A tryptophan in a loop, next to a histidine, was the most distinctive residue of the site on the target, a surface-adhesin protein E-like domain-containing protein from Pseudomonadota. The binder was a nanobody, numbered here sequentially along its chain. All structures and binding outcomes came from computation rather than experiment.

Target sequence: MNMQPLRLLTVLLLAGALARPAAAQIETVPMKGLGNEWVKGLQLRGNMDWEWIETYPEQVYFVTRQEATREGDIVTMWMRIEYKEARRPGPHLSALSQDEWDCANRRRSTRGVFFFHWNNLQDDDPEHSTNPLRNWEKIEPGTLGETLFNFACSLKPMQAVVEPAPVARP

Starting nanobody: EVQLVESGGGLVQPGGSLTLSCAASGFTVSDSPAAWYRQAPGKKRELVAYITSSGITDYMKSVKGRFTISRDNAKNSVYLQMNSLRAEDTAVYYCAARESDKVNPYWGQGTLVTVSS

In silico complex, binder last:
Amino acid sequence: MNMQPLRLLTVLLLAGALARPAAAQIETVPMKGLGNEWVKGLQLRGNMDWEWIETYPEQVYFVTRQEATREGDIVTMWMRIEYKEARRPGPHLSALSQDEWDCANRRRSTRGVFFFHWNNLQDDDPEHSTNPLRNWEKIEPGTLGETLFNFACSLKPMQAVVEPAPVARP
Amino acid sequence: EVQLVESGGGLVQPGGSLTLSCAASGFTVSDSPAAWYRQAPGKKRELVAYITSSGITDYMKSVKGRFTISRDNAKNSVYLQMNSLRAEDTAVYYCAARESDKVNPYWGQGTLVTVSS
Repeated sequence: MNMQPLRLLTVLLLAGALARPAAAQIETVPMKGLGNEWVKGLQLRGNMDWEWIETYPEQVYFVTRQEATREGDIVTMWMRIEYKEARRPGPHLSALSQDEWDCANRRRSTRGVFFFHWNNLQDDDPEHSTNPLRNWEKIEPGTLGETLFNFACSLKPMQAVVEPAPVARP
Repeated sequence: EVQLVESGGGLVQPGGSLTLSCAASGFTVSDSPAAWYRQAPGKKRELVAYITSSGITDYMKSVKGRFTISRDNAKNSVYLQMNSLRAEDTAVYYCAARESDKVNPYWGQGTLVTVSS
């Protein structure tokens, strides 16, 4: 898998590549239209190499290839969600979700979610919700779920992969 | 020069009441989510009450029905009304709020509440 794109930044700009380079090539979260001033405070760098996926008026999605695993047709990947307005439970303004993507059957299941009271994954003791049962949900065409599915399922099985624990989350 | 200053803490007997105040300067709390946290000695800091930018409130289970968070736009302040106080409510109470176009919260220095007979 060619997942080390920094040396290729100039080529990617010319080629219009569909895949973004890993290490954050953008300096700020892209604003999608007027009214998204709050996104200026969102951090692209932190405890992981976050890759921006999409900006909506009320929420922004990131993923990371770090700690991602592929076992057969199942990809496990971390996602980060930032909210403009507080959500339940918690309340929370950001979330860290670990999802399983079934690339053969076009479905997803959320393994667990950490809910952070403030943006940029800031909380001293984030609430953790787990789902010990796989509740598979179909991937609907034309949705963010399909965008995330295509991203996750583009990850190739890695040779000699060490399967580390998720980043510092129990 | 953003600042949050808590006040109103003190010693009170069980069953008593206190009102904590959090005065903001350098930003407006009317457009900002705000929260009260507390930390007892040797324990983790925990969320007590939260108020959204639109005024929706939520509370930890042990204080629901006894505590009320509110916001006064004219005084640029957030309040925590604490009724029916119990010994386990003894803690340093902190106010947190964020500026509307920033996402990182600001924190006050805390005010001590002691509930003791």

Initially, binder P33, R98 and P105 lay against that tryptophan, W118, while binder Y37 hydrogen-bonded to it and to target H117. Binder K44 and R45 formed salt bridges with target D125 and D124. Each variant was made from, and compared with, the best design so far, termed the incumbent.

The binder changes S32A, I56D and N104F brought a large predicted loss. Phenylalanine could not reproduce the side-chain hydrogen bonding of N104, which had bonded to target Q122, but the complex was too uncertain to reveal the cause.

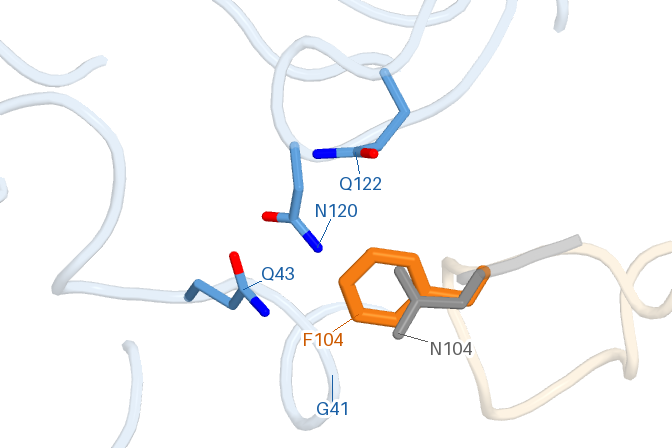
N104F is shown with target G41, Q43, N120 and Q122 (old side chain gray, new orange, target residues blue). These views use one predicted model apiece and draw its polar contacts as dashes; the text goes by what most predictions agree on, which may be fewer bonds.

With S53L and K102G, predicted affinity increased, and both were carried forward. Serine had hydrogen-bonded to target E85; leucine did so through its backbone and also rested against target K84, whose aliphatic stem plausibly suited it. Binder S54 gained bonds to E85, whereas G102 only grazed target W38.

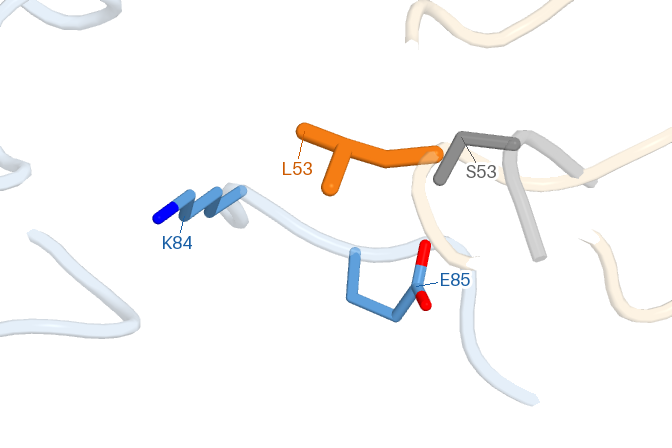
S53L is shown with target K84 and E85.

T52S, G102N and P105T together were expected to enhance affinity, and this variant became the incumbent. S52 kept the bond to target E85, T105 stayed against target W118 but left Q122, and N102 brushed more of the target helix around K40. These modest shifts did not clearly explain the gain.

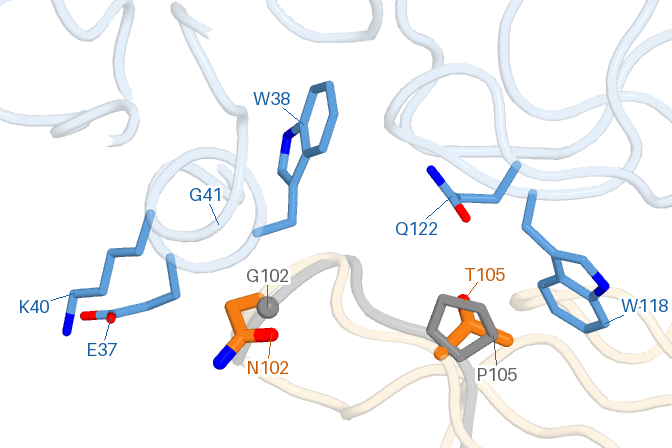
P105T and G102N appear with target E37, W38, K40, G41, W118 and Q122.

Y50F and V103G produced a predicted gain and were retained. F50 added target W118 to the tyrosine's contacts with A86 and P91. Glycine gave up valine's packing around target W38, but binder N102 formed a main-chain hydrogen bond with target G41, suggesting that less bulk let the backbones meet.

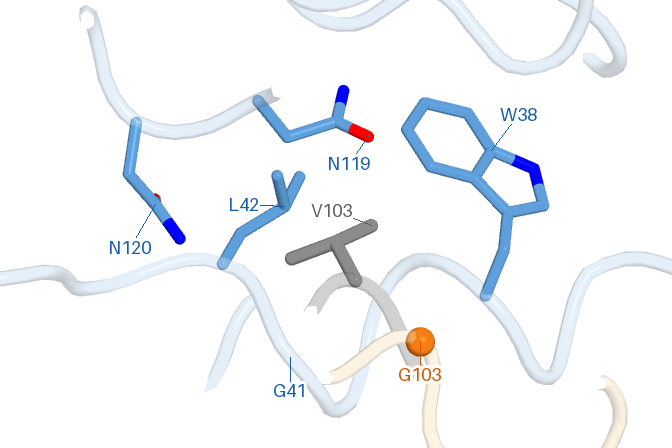
V103G is shown with target W38, G41, L42 and N119.

Predicted affinity decreased with S52N, L53F and N102D. N52 bonded to the backbone of target A86 instead of E85, F53 still met target K84 but lost its backbone bond to E85, and D102 no longer bonded to target G41. Packing apparently did not compensate for the altered hydrogen bonds.

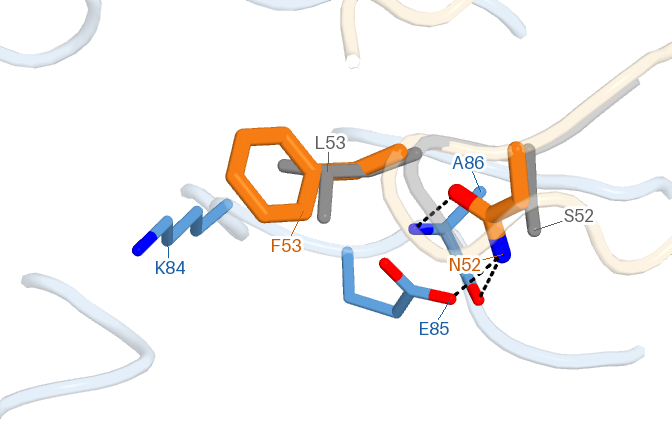
S52N and L53F appear with target K84, E85 and A86.

A34K, T57Q and T105F were expected to hurt. Positions 34 and 57 remained marginal to the interface, while F105 kept threonine's contact with target W118 and added Q122, so the contacts left the loss unexplained.

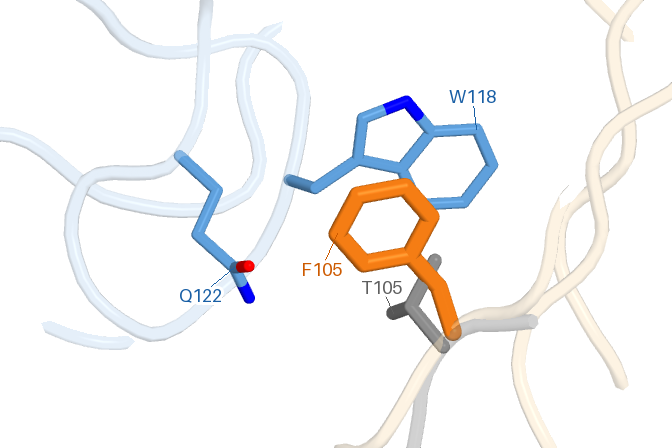
T105F is shown with target W118 and Q122.

Combining P33S, R98M and G103Q sharply decreased predicted affinity, and no reliable binding mode emerged. P33 had rested on target L93 and W118, and R98 had hydrogen-bonded to target N119 and the backbone of Y83 and K84. Methionine lacks arginine's donor groups, a plausible contributor.

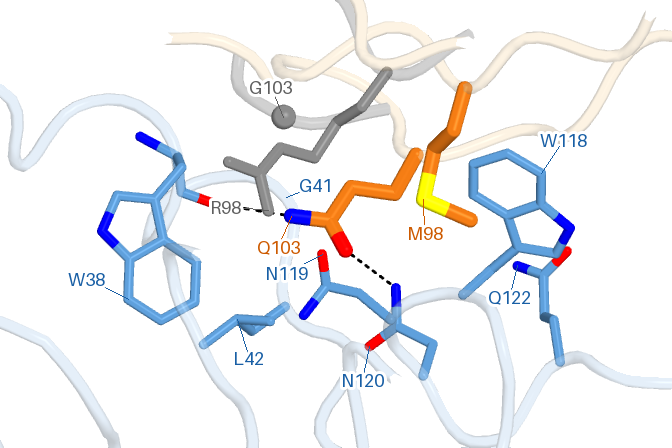
R98M and G103Q appear with target W38, G41, W118 and N119.

The reversions L53S and T105P gave a large predicted loss. Proline still met target W118, but serine lost the packing on target K84, and the bonds to E85 from binder S52 and the backbones of 53 and 54 disappeared. Leucine may therefore have steadied this loop, CDR2, against the glutamate.

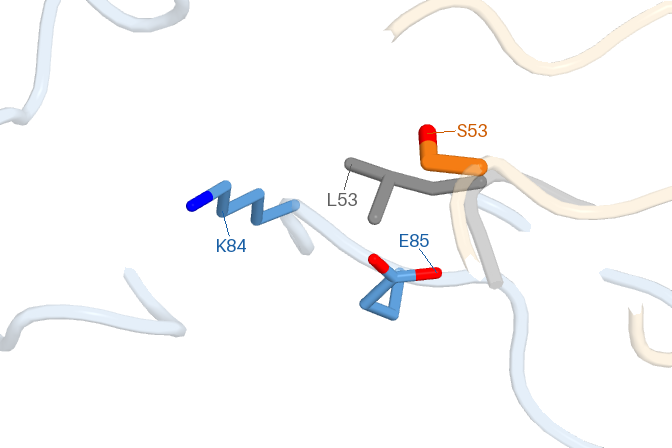
L53S is shown with target K84 and E85.

S52Q with T105S was expected to reduce affinity greatly. Like asparagine earlier, glutamine bonded to the backbone of target A86 instead of E85, perhaps being too long for the position. Binder backbone bonds to target E85 and G41 vanished, although S105 kept target W118 and gained a bond to Q122.

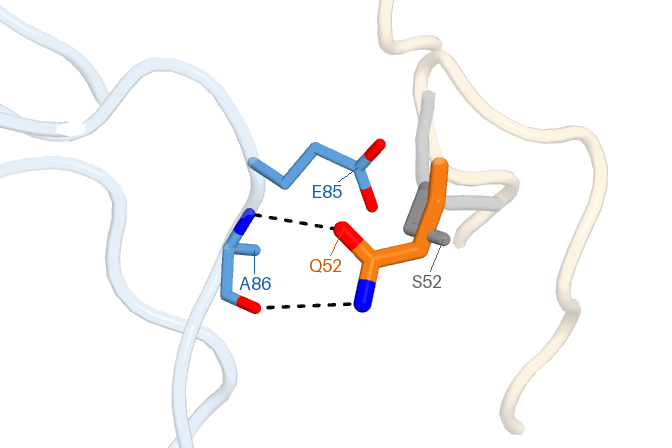
S52Q is shown with target E85 and A86.

A predicted loss followed L53G and D58A. Glycine preserved the backbone bond to target E85 but had no side chain to lay against K84, and alanine gave up aspartate's contact with target P91. Binder F50 also lost its contact with target W118.

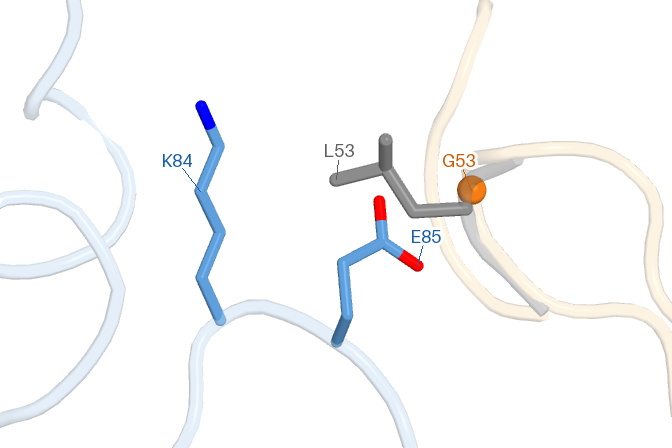
L53G appears with target K84 and E85.

S52A and N102L were expected to hurt substantially, and the nanobody could not be placed with confidence. Alanine removed the hydroxyl that had bonded to target E85, while leucine replaced the residue bonded to target G41; either could have been responsible.

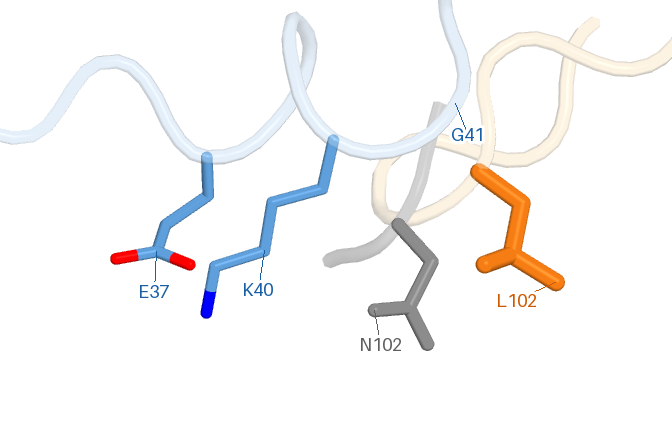
N102L is shown with target E37, K40 and G41.

With R98G and N102M, predicted affinity decreased steeply, again without a dependable complex. Glycine deleted the side chain that had bridged target Y83, K84 and N119. This was consistent with an anchoring role for arginine, although no variant changed it alone.

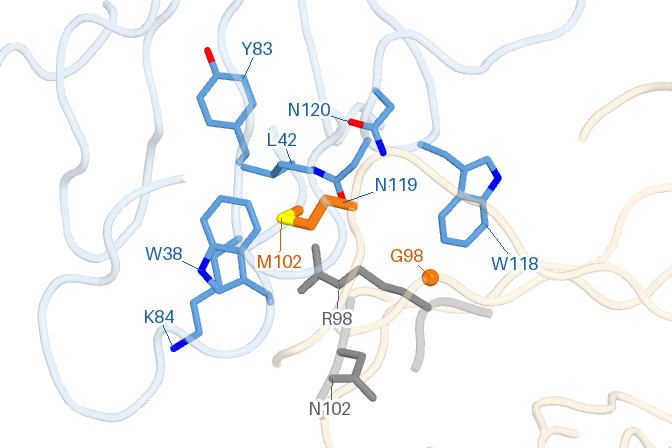
N102M and R98G are overlaid on the incumbent's pose, with target W38, Y83, K84, W118 and N119.

S32A and N102T were expected to reduce affinity. Position 32 had no stable contact before or after, and threonine retained the main-chain bond to target G41, so the interface offered no evident reason.

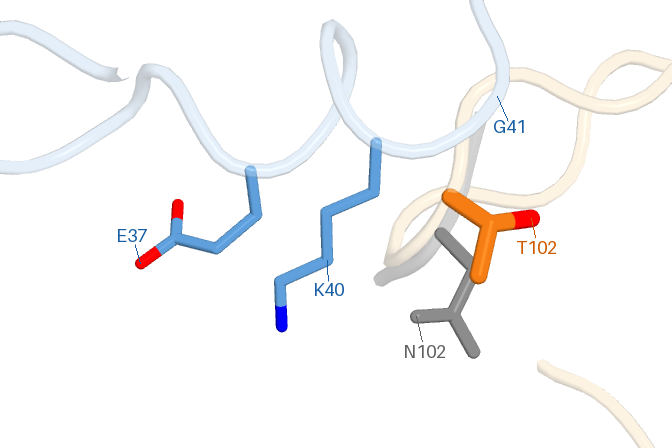
N102T is shown with target E37, K40 and G41.

L53D and S100M led to a large predicted loss. Aspartate abandoned leucine's packing on target K84 and put a negative charge beside E85. Repulsion may explain why binder S52 and the S54 backbone lost their bonds to that glutamate. M100, whose serine predecessor had skimmed target E37, now met K84 without offsetting the loss.

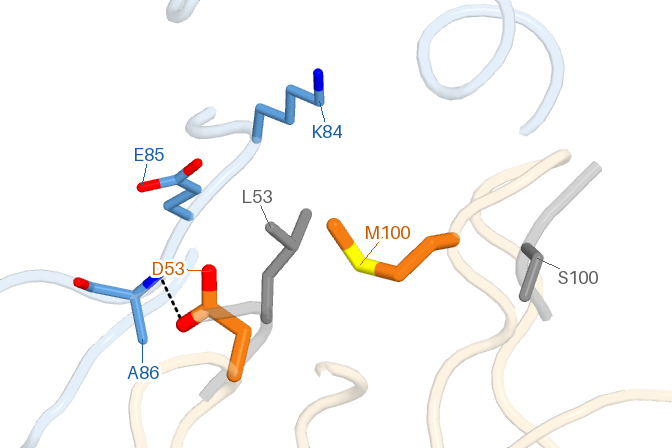
L53D and S100M appear with target K84, E85 and A86.

Predicted affinity decreased markedly with F50M, D58S and N102R. Methionine kept target P91 and W118 but exchanged A86 for H117, and S58 still touched P91. The R102 backbone bonded to target Q43 instead of G41, and binder L53 lost its bond to target E85, suggesting a shifted fit.

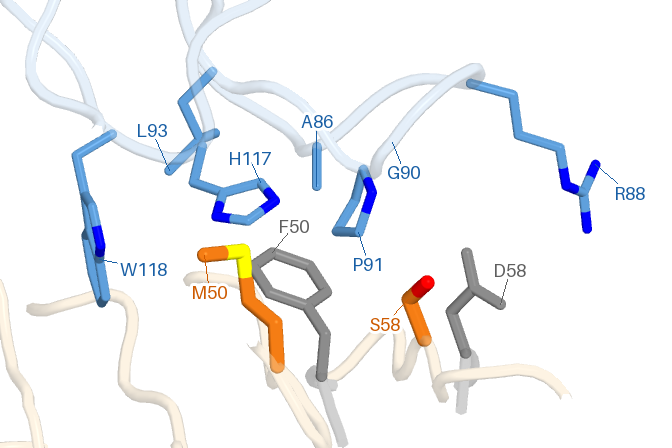
F50M and D58S appear with target A86, P91, H117 and W118.

F50L and N102F were expected to hurt severely, leaving the binding mode unresolved. Leucine may have been a poor substitute for the flat ring spanning target A86, P91 and W118, though added bulk near target G41 could also have contributed.

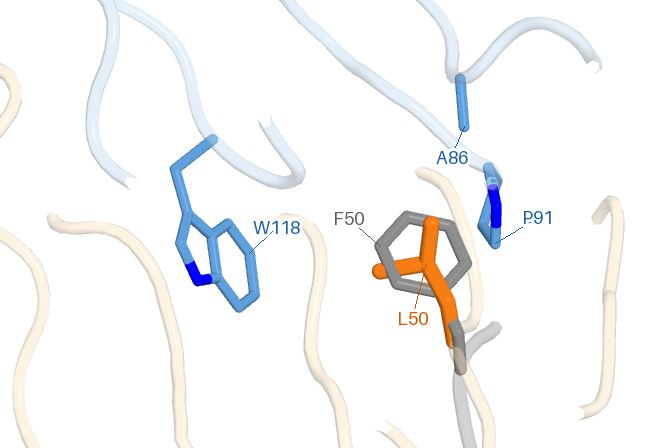
F50L is shown with target A86, P91 and W118.

P33L, A35V and G103Y caused a large predicted loss, with no trustworthy placement. All enlarged small residues, P33 and A35 against target W118 and G103 beside the target helix, so crowding was a reasonable inference.

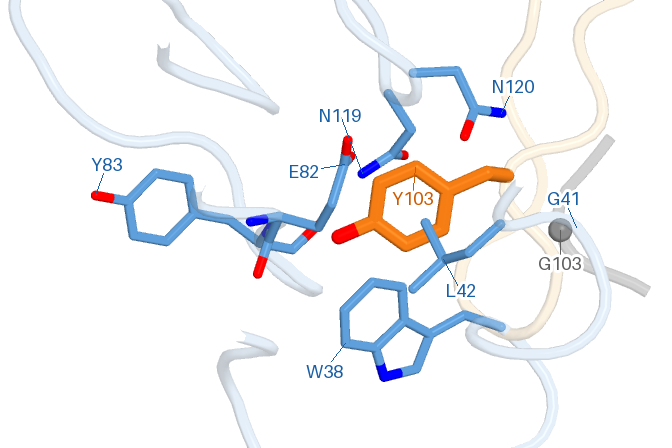
G103Y is overlaid on the incumbent's pose, with target W38, G41, Y83 and N119.

The best design was therefore the incumbent established by Y50F and V103G, which differed from the start by Y50F, T52S, S53L, K102N, V103G and P105T. It showed a large predicted gain in affinity over the starting nanobody, with a confidently modelled interface.

Final nanobody: EVQLVESGGGLVQPGGSLTLSCAASGFTVSDSPAAWYRQAPGKKRELVAFISLSGITDYMKSVKGRFTISRDNAKNSVYLQMNSLRAEDTAVYYCAARESDNGNTYWGQGTLVTVSS

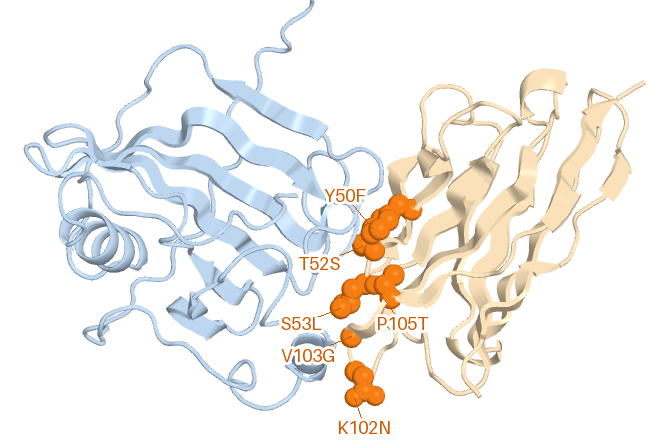
The final complex is shown with the target pale blue, the binder pale orange and the side chains that differ from the start as orange spheres.

Overall, the predictions favored a binder that surrounded target W118 with compact residues (P33, A35, A96 and T105), an aromatic F50 and a hydrogen-bonding Y37. At target K84 and E85, they favored small hydroxyl side chains at binder positions 52 and 54, flanking a leucine at 53. Arginine at 98 linked the target's Y83 and K84 backbone to N119, while asparagine at 102 and glycine at 103 suited the helix at target G41. Framework residues R45 and L47 added contacts with target D124 and H117.

Because changes always came in groups, preferences at single positions remained inferences. With that caveat, the predictions argued against replacing binder F50, R98 or N102, enlarging positions 33, 35 or 103, placing an amide or alanine at 52, and bringing a negative charge close to target E85.